The site on this bacterial protein, a sequence from excinuclease ABC subunit C, posed a mixed chemical problem. Aromatic and aliphatic side chains lay among charges of both signs, spread over strands, helices and loops, so a binder had to cover greasy surface without stranding polar groups. The binder here was a 122-residue nanobody that reached the site with its CDR2 and CDR3 loops.

Target sequence: MFYVYILQSQKDKGLYIGYTNNLKKRIKEHQSGQVFATKGRSPMKLIHYQGFLSQKDALETEKYLKTTRGWERIHRMLNNTLK

Starting nanobody: QVQLQESGGGSVQAGGSLKLSCAASGRTFSIKTWGWFRQAPGQDREFVATILSTGSTYYADSVKGRFTISRDNAKNTGYLQMNSLKPEDTAVYYCAANRFNVFGDESNYNYWGQGTQVTVSS

Predicted structure:
Amino acid sequence: MFYVYILQSQKDKGLYIGYTNNLKKRIKEHQSGQVFATKGRSPMKLIHYQGFLSQKDALETEKYLKTTRGWERIHRMLNNTLK
Amino acid sequence: QVQLQESGGGSVQAGGSLKLSCAASGRTFSIKTWGWFRQAPGQDREFVATILSTGSTYYADSVKGRFTISRDNAKNTGYLQMNSLKPEDTAVYYCAANRFNVFGDESNYNYWGQGTQVTVSS
């Protein structure tokens, strides 16, 4: 199972989109400051994830979510979470 | 569609200062994240600084204490004040933006300028 996930920094409320085949391990790495892209922005909260059987589908979804339309979809989809 | 245009690049001697500007034009979307990246010849593009709509700022270790990112929401403009410049700061500098608060590598910014050259001589 391959995952695309969204974290929110509780320090600055910014969003991060990532990809992994081991969600629990990857989240622990973010929380312990082992990931450069989120280093210094802890604590990180997992606010959304999607699971895929296909690695290619997961990677294509990550790429799409990082487009302008993708970011708009995230904010619409998570409207209540991101209030 | 948002368009970004950098200005303020140029040549300066080591120890000098430059201030880069990035003007956003087009439809009136609020820019929530401004970022600056740079690319030296033969190297990958690297993160320099970001500022979120909350005022939170983040800098690459190589520029901390020397560079200051700021923004003017009324003018829809981002800025990068570069002080104590070194020859290793020589690069093409790119402004980047997102209409939402985001962070991460360059893939998290969906609007980009064309780049402005900064050259720092010994």
């Amino acid at each position: 199972m391959f995952y695309v996930y969204i974290l929110q920094s509780q320090k600055d409320k910014g969003l991060y989109i990532g990809y992994t085949n081991n969600l629990k391990k990857r989240i622990k790495e973010h929380q312990s400051g082992q990931v450069f892209a989120t280093k210094g922005r802890s604590p990180m909260k997992l606010i959304h994830y999607q699971g895929f059987l296909s690695q290619k589908d997961a990677l294509e979804t990550e790429k799409y979510l990082k487009t302008t339309r993708g970011w708009e979809r995230i904010h619409r989809m998570l409207n209540n979470t991101l209030k | 569609q948002v368009q970004l245009q950098e200005s303020g690049g140029g040549s300066v001697q080591a120890g000098g200062s430059l201030k880069l500007s990035c003007a956003a034009s087009g439809r009136t979307f609020s820019i929530k994240t401004w970022g600056w990246f740079r690319q030296a010849p033969g190297q990958d593009r690297e993160f320099v600084a970001t500022i979120l709509s909350t005022g939170s700022t983040y800098y690459a270790d190589s520029v901390k204490g020397r560079f200051t990112i700021s923004r003017d929401n009324a003018k829809n403009t981002g800025y990068l004040q570069m002080n104590s410049l070194k020859p290793e700061d020589t690069a093409v500098y790119y402004c980047a933006a997102n209409r939402f608060n985001v962070f991460g590598d360059e893939s998290n910014y969906n609007y980009w300028g064309q780049g402005t050259q900064v050259t720092v001589s010994s």

Every structure and outcome was computed, and none was confirmed by experiment. Numbering runs sequentially along each chain and follows no antibody scheme. All swaps were in the binder, each made on the baseline, meaning the best design up to that point.

Trial 1 made Phe103Tyr/Ser107Phe in CDR3. Phe103 had lain against target Ser9, Gly14, Leu15, Tyr16, Thr38, Arg41 and Met44, with a backbone-to-backbone hydrogen bond to Leu15, while Ser107 had hydrogen-bonded to target Lys66. Binding-wise, the variant was predicted to be impaired, and the baseline stayed. No reliable pose emerged. Burying a new hydroxyl at 103 or losing one at 107 could each have been costly.

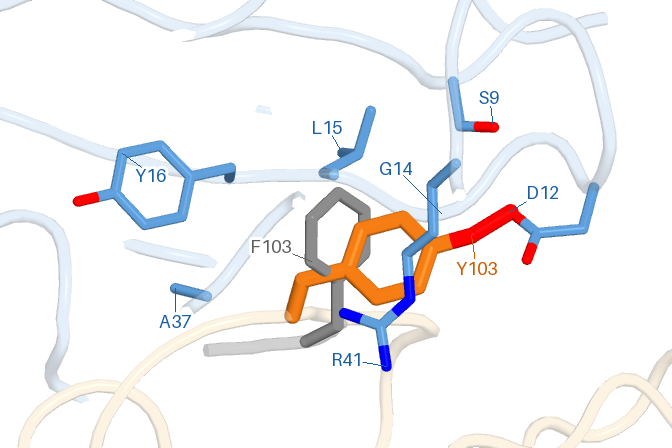
Phe103Tyr near target Leu15, Tyr16 and Arg41, with the old side chain gray, the new one orange and target residues blue. Here and below, any dashes link polar atoms that lie close in one sampled model; a bond that most other predictions lack is treated as absent in the text.

Trial 2 made Asn98His/Phe100Ile in CDR3. Asn98 had grazed target Trp71, and Phe100 had rested on the helical residues Trp71, Glu72 and His75. Predicted binding after these swaps was reduced, so neither was kept. The complex could not be placed with confidence. A branched isoleucine may have been a poor substitute for a flat ring, though His98 was equally suspect.

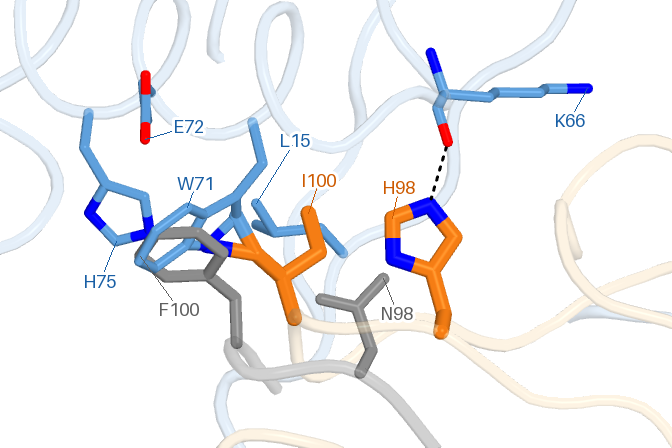
Phe100Ile and Asn98His with target Trp71, Glu72 and His75.

Trial 3, Phe100Leu/Gly104Thr, replaced the same ring along with a CDR3 glycine that had brushed target Tyr16 and Ala37. The pair weakened predicted affinity and was dropped. The binding geometry was left uncertain. Leucine preserved greasiness without aromaticity, and threonine added bulk where the loop may have needed glycine's flexibility.

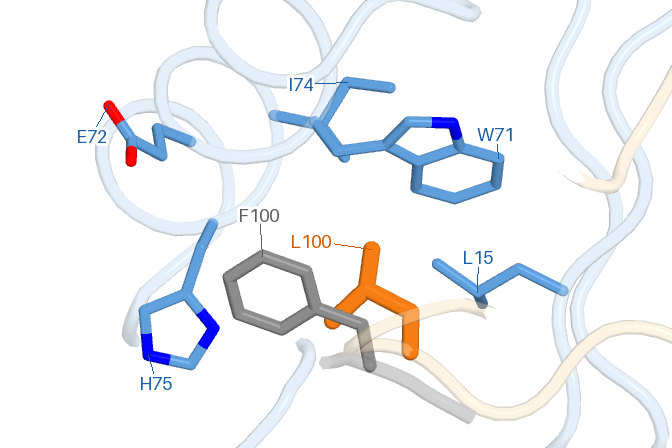
Phe100Leu with target Trp71, Glu72 and His75.

Trial 4 made Thr54Val/Tyr111Trp. Thr54 in CDR2 had only skimmed target Asp12, and Tyr111 in CDR3 had hydrogen-bonded to target Thr68. Under these swaps the modelled interface became weaker, and the baseline held. There was no trustworthy pose to inspect. Both swaps removed a hydroxyl near a polar target residue, but the cause remained unresolved.

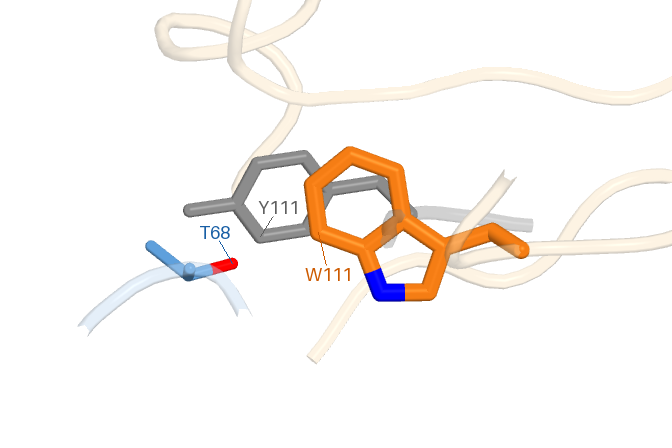
Tyr111Trp beside target Thr68.

Trial 5, Asn98Lys/Phe100Tyr, returned to the asparagine at the edge of target Trp71 and the ring on Trp71, Glu72 and His75. Introduced together, the swaps impaired predicted binding and were discarded. Again no dependable pose formed. Tyrosine retained the ring, so either its hydroxyl or the long, charged Lys98 may have fitted badly.

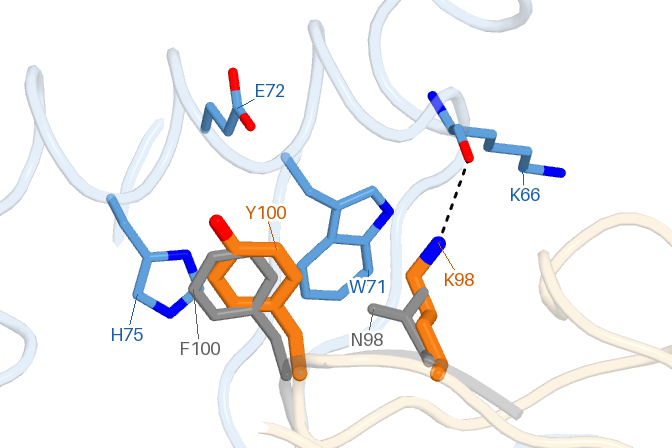
Phe100Tyr and Asn98Lys with target Lys66, Trp71, Glu72 and His75.

Trial 6 made Arg99Gln/Asn101Asp/Tyr111Asn in CDR3. Arg99 had formed a salt bridge with target Glu72, Asn101 a backbone hydrogen bond with target Leu15, and Tyr111 its bond to target Thr68. The set roughly matched the baseline in the prediction and was not adopted. Gln99 and Asn111 made only glancing contact, Asp101 kept the backbone bond, and binder Asn108 gained a hydrogen bond to the backbone of target Ile17. The lost polar contacts were apparently dispensable or compensated.

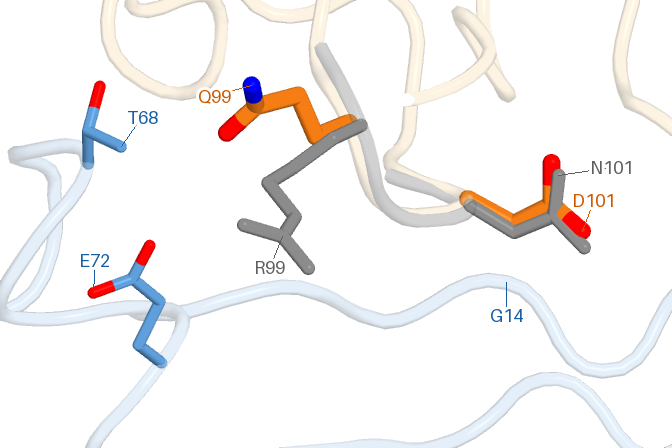
Asn101Asp and Arg99Gln with target Gly14, Thr68 and Glu72.

Trial 7 tested Asn101Asp alone, at the residue paired with the backbone of target Leu15. Binding-wise, the variant was computed to be about unchanged, and the baseline remained. The bond to Leu15 persisted. Because it used main-chain atoms, trading an amide for a similarly shaped carboxylate probably mattered little.

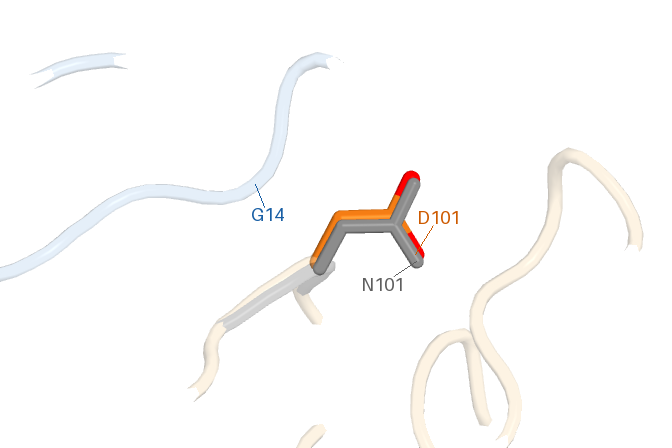
Asn101Asp beside target Gly14.

Trial 8 made Arg99Gln/Asn101Asp/Asn108Gln. Arg99 had paired with target Glu72 and Asn101 with the Leu15 backbone, while Asn108 in CDR3 had lightly touched target Ile17, Lys66 and Trp71. Predicted binding after these swaps was greatly improved, and this became the baseline. Gln108 lay against target Tyr16 and hydrogen-bonded to the Ile17 backbone, Gln99 bonded to target Thr68, and Asp101 held its pairing. Binder Phe103 shifted from target Gly14 and Leu15 toward Asp12 and gained a backbone bond to Arg41. Binder Phe47 met target Phe36, while Phe100 left target His75. Glutamine's extra methylene at 108 plausibly helped it fit the strand, although that swap was never tested alone.

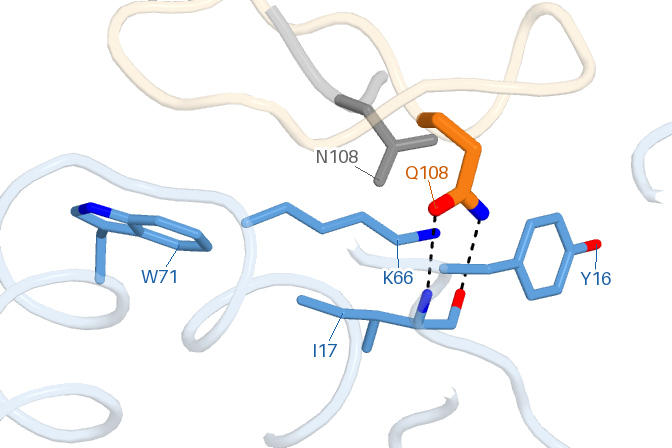
Asn108Gln with target Tyr16, Ile17, Lys66 and Trp71.

Trial 9 made Leu52Ile/Tyr111Asn. Leu52 in CDR2 had leaned on target Asp12, and Tyr111 by now scarcely reached target Thr68. The pair improved predicted affinity and was carried forward. Ile52 still leaned on Asp12, and Asn111 had no consistent partner. Binder Phe100 regained target Glu72 and His75, and Phe103 exchanged target Asp12 for Ser9, while the Phe47 contact and the Gln99 bond to Thr68 disappeared. The swapped residues' own contacts did not explain the gain.

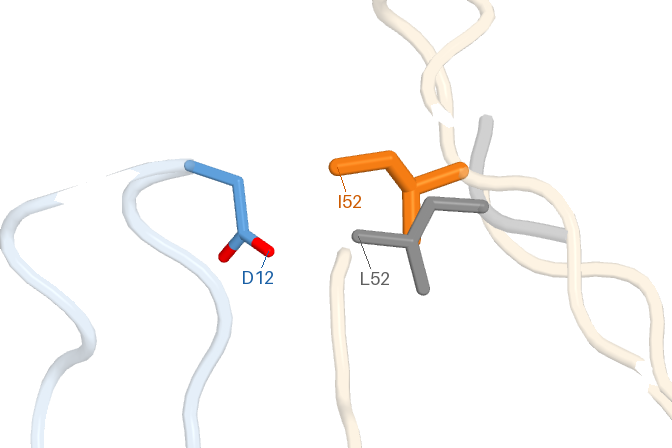
Leu52Ile beside target Asp12.

Trial 10 made Thr50Ser/Ile52Asn in CDR2, where Thr50 had just reached target Arg41 and Ile52 had sat against target Asp12. Under these swaps the modelled interface became stronger, giving a new baseline. Ser50 hydrogen-bonded to Arg41, Asn52 touched Asp12 only lightly, and binder Asp105 settled against target Ala37. Small polar groups may have suited these charged loop residues better than branched carbon, though the two swaps could not be separated.

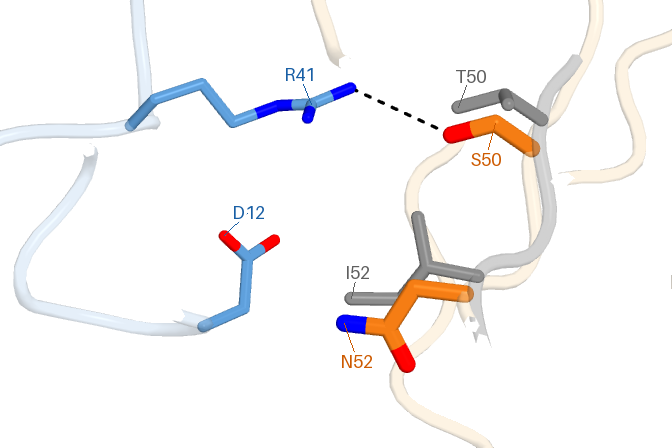
Thr50Ser and Ile52Asn with target Asp12 and Arg41.

Trial 11 made Asn110Pro, removing a CDR3 residue that had hydrogen-bonded to target Thr68. Introduced into the baseline, it improved predicted binding and was kept. Pro110 nestled against target Thr67, Thr68 and Trp71. As a lone swap, it suggested that a compact nonpolar ring was worth more here than the hydrogen bond, perhaps also because proline stiffened the loop.

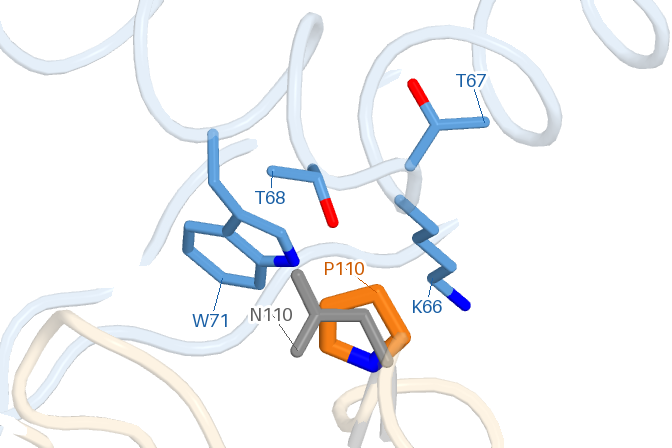
Asn110Pro with target Thr67, Thr68 and Trp71.

Trial 12 made Phe103Leu, at the ring seated among target Ser9, Gly14, Leu15, Tyr16, Thr38, Arg41 and Met44. The variant underperformed the baseline in the prediction and was set aside. Leu103 retained the backbone bond to Leu15 but no longer packed against Ser9 or Leu15. The smaller, nonplanar side chain probably filled the space less completely.

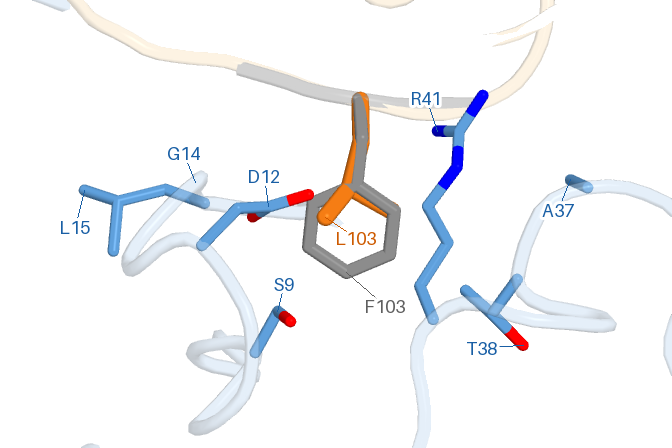
Phe103Leu with target Ser9, Gly14, Leu15, Thr38 and Arg41.

Trial 13 made Asn52Tyr/Tyr58Lys/Pro110Thr. In this baseline, Asn52 and Tyr58 of CDR2 both hydrogen-bonded to target Asp12, Tyr58 also lay against Asp12 and Arg41, and Pro110 covered target Thr67, Thr68 and Trp71. Binding-wise, the variant was predicted to be severely impaired, and it was dropped. Tyr52 turned to Arg41, Lys58 bonded to the backbone of target Phe36 and Lys39, and Thr110 kept only Thr67. Binder Thr57 gained a backbone bond to Arg41, while Asp105 left target Ala37. The new bonds apparently could not repay abandoning Asp12 and losing proline's packing.

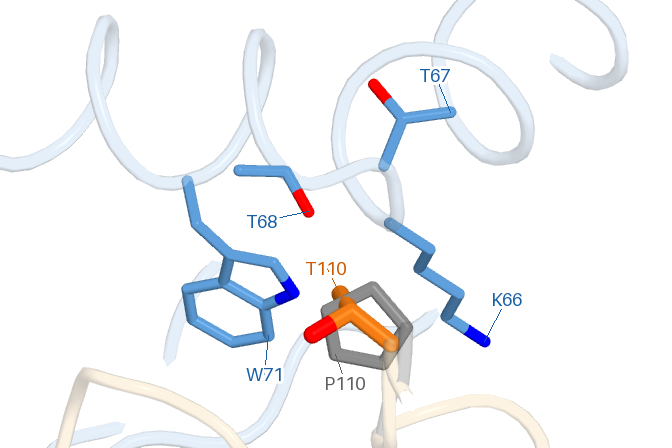
Pro110Thr with target Thr67, Thr68 and Trp71.

Trial 14 made Phe103Val/Ser107Glu. Phe103 had filled its broad seat by the target strands, and Ser107 had both touched and hydrogen-bonded to target Lys66. Predicted binding after these swaps was sharply reduced, so the baseline stayed. Val103 held the backbone bond but lost packing on target Ser9, Leu15 and Tyr16, and binder Asp105 left target Ala37. Glu107 formed a salt bridge with Lys66, and binder Val102 gained a backbone bond to target Arg41. Underfilling at 103 was the likely cost, consistent with the leucine result, though Glu107 may have contributed.

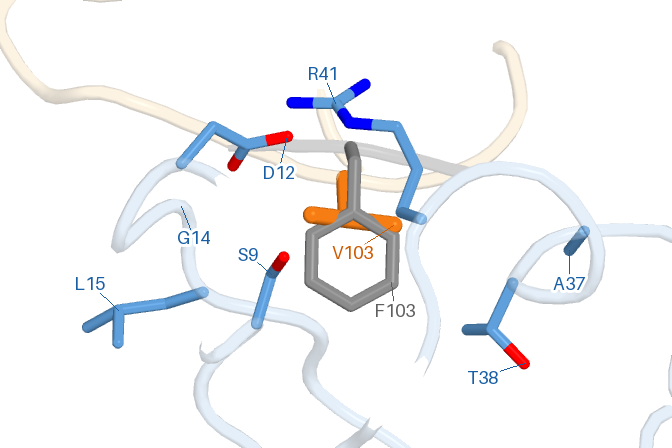
Phe103Val with target Ser9, Gly14, Leu15, Thr38 and Arg41.

Trial 15 made Phe100Ile/Gly104Leu/Ser107Tyr. Phe100 had covered target Trp71, Glu72 and His75, Gly104 had grazed target Tyr16 and Ala37, and Ser107 had bonded to target Lys66. The set greatly weakened predicted affinity and was not retained. No credible pose was found. Removing one ring while enlarging two small residues may have distorted CDR3.

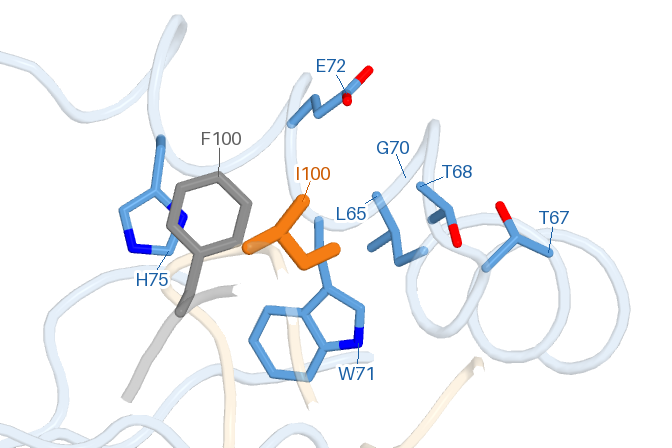
Phe100Ile, with the variant laid onto the earlier design's pose, near target Trp71, Glu72 and His75.

Trial 16 made Ser50Asp/Asn111Gln, at residues then in only faint contact with target Arg41 and Thr68, respectively. Under these swaps the modelled interface became neither clearly stronger nor weaker, and the baseline stood. Asp50 formed a salt bridge with Arg41, and Gln111 hydrogen-bonded to Thr68. Binder Asn52 gained a bond to the target Asp12 backbone, while Tyr58 traded its Asp12 bond for one to the target Lys39 backbone. The added polar contacts perhaps only repaid the cost of shedding water.

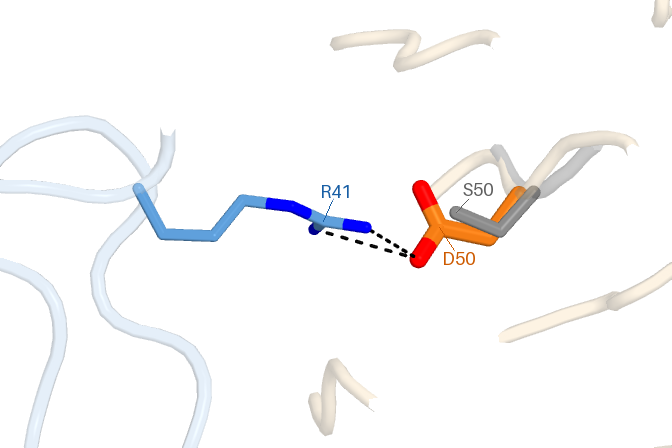
Ser50Asp beside target Arg41.

Trial 17 made Asn98Val, at a residue that now lay against target Trp71. Introduced alone, it strongly impaired predicted binding and was discarded. Val98 made no lasting target contact, and binder Pro110 lost its packing on target Thr68, although Gln108 gained some on target Ile17. Asparagine's shape or polar amide may have supported the loop at this helix in a way valine could not.

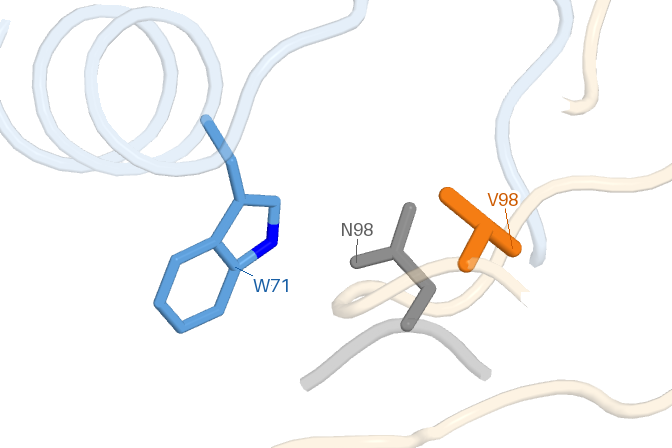
Asn98Val beside target Trp71.

Trial 18 made Asn98Ala/Gly104Leu, changing the asparagine on target Trp71 and the glycine that skirted target Tyr16 and Ala37. The set fell far below the baseline in the prediction and was not kept. Its placement on the target was unresolved. Loss of the amide fitted the valine result, but leucine could also have crowded position 104.

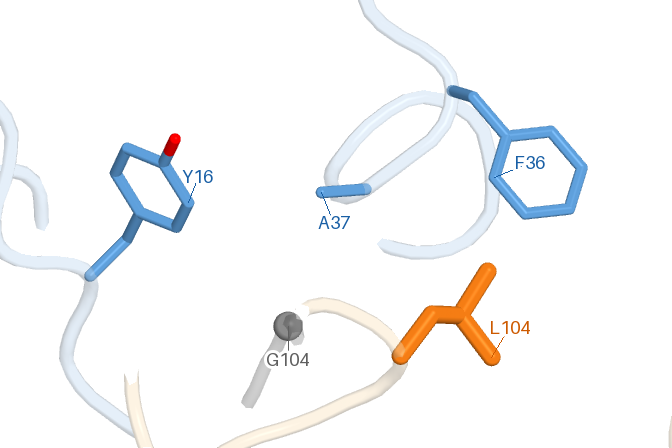
Gly104Leu with target Tyr16, Phe36 and Ala37.

The best design overall was the one from trial 11, carrying Thr50Ser/Leu52Asn/Arg99Gln/Asn101Asp/Asn108Gln/Asn110Pro/Tyr111Asn. Its interface was modelled with confidence, and its predicted binding was far better than that of the starting nanobody.

Final nanobody: QVQLQESGGGSVQAGGSLKLSCAASGRTFSIKTWGWFRQAPGQDREFVASINSTGSTYYADSVKGRFTISRDNAKNTGYLQMNSLKPEDTAVYYCAANQFDVFGDESQYPNWGQGTQVTVSS

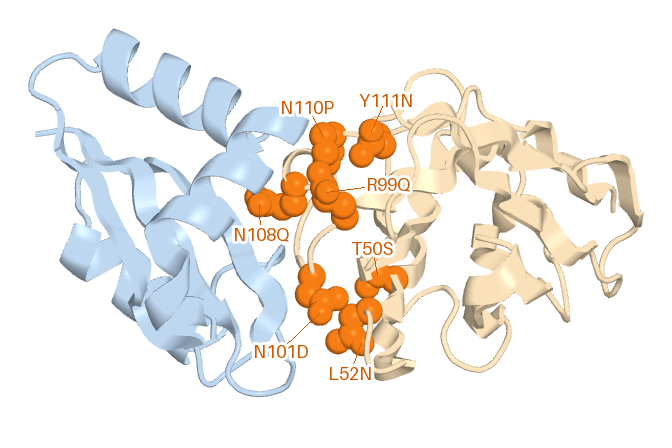
The whole final complex, with the target pale blue, the binder pale orange and the side chains that differ from the start as orange spheres.

The predictions favored a binder whose CDR3 gripped both the target's strands and its Trp71 helix. On the strands, they favored phenylalanine at binder position 103, backbone pairing from 101 and 103 to target Leu15, and glutamine at 108 reaching target Tyr16 and Ile17. Position 101 accepted asparagine or aspartate. Around target Trp71, single swaps supported asparagine at 98 and proline at 110, alongside the retained Phe100 and Val102. At the charged margins, neutral polar groups sufficed: binder Ser50, Asn52 and Tyr58 by target Asp12 and Arg41, Gln99 by Glu72, and Ser107 by Lys66.

The predictions argued against smaller aliphatic side chains at 103 and against valine at 98. Every variant that replaced Phe100, Gly104 or Ser107 also fared worse, though always with other swaps present. Variants with added salt bridges brought no predicted gain, so close packing and backbone hydrogen bonds appeared to serve this target better than extra charge pairing.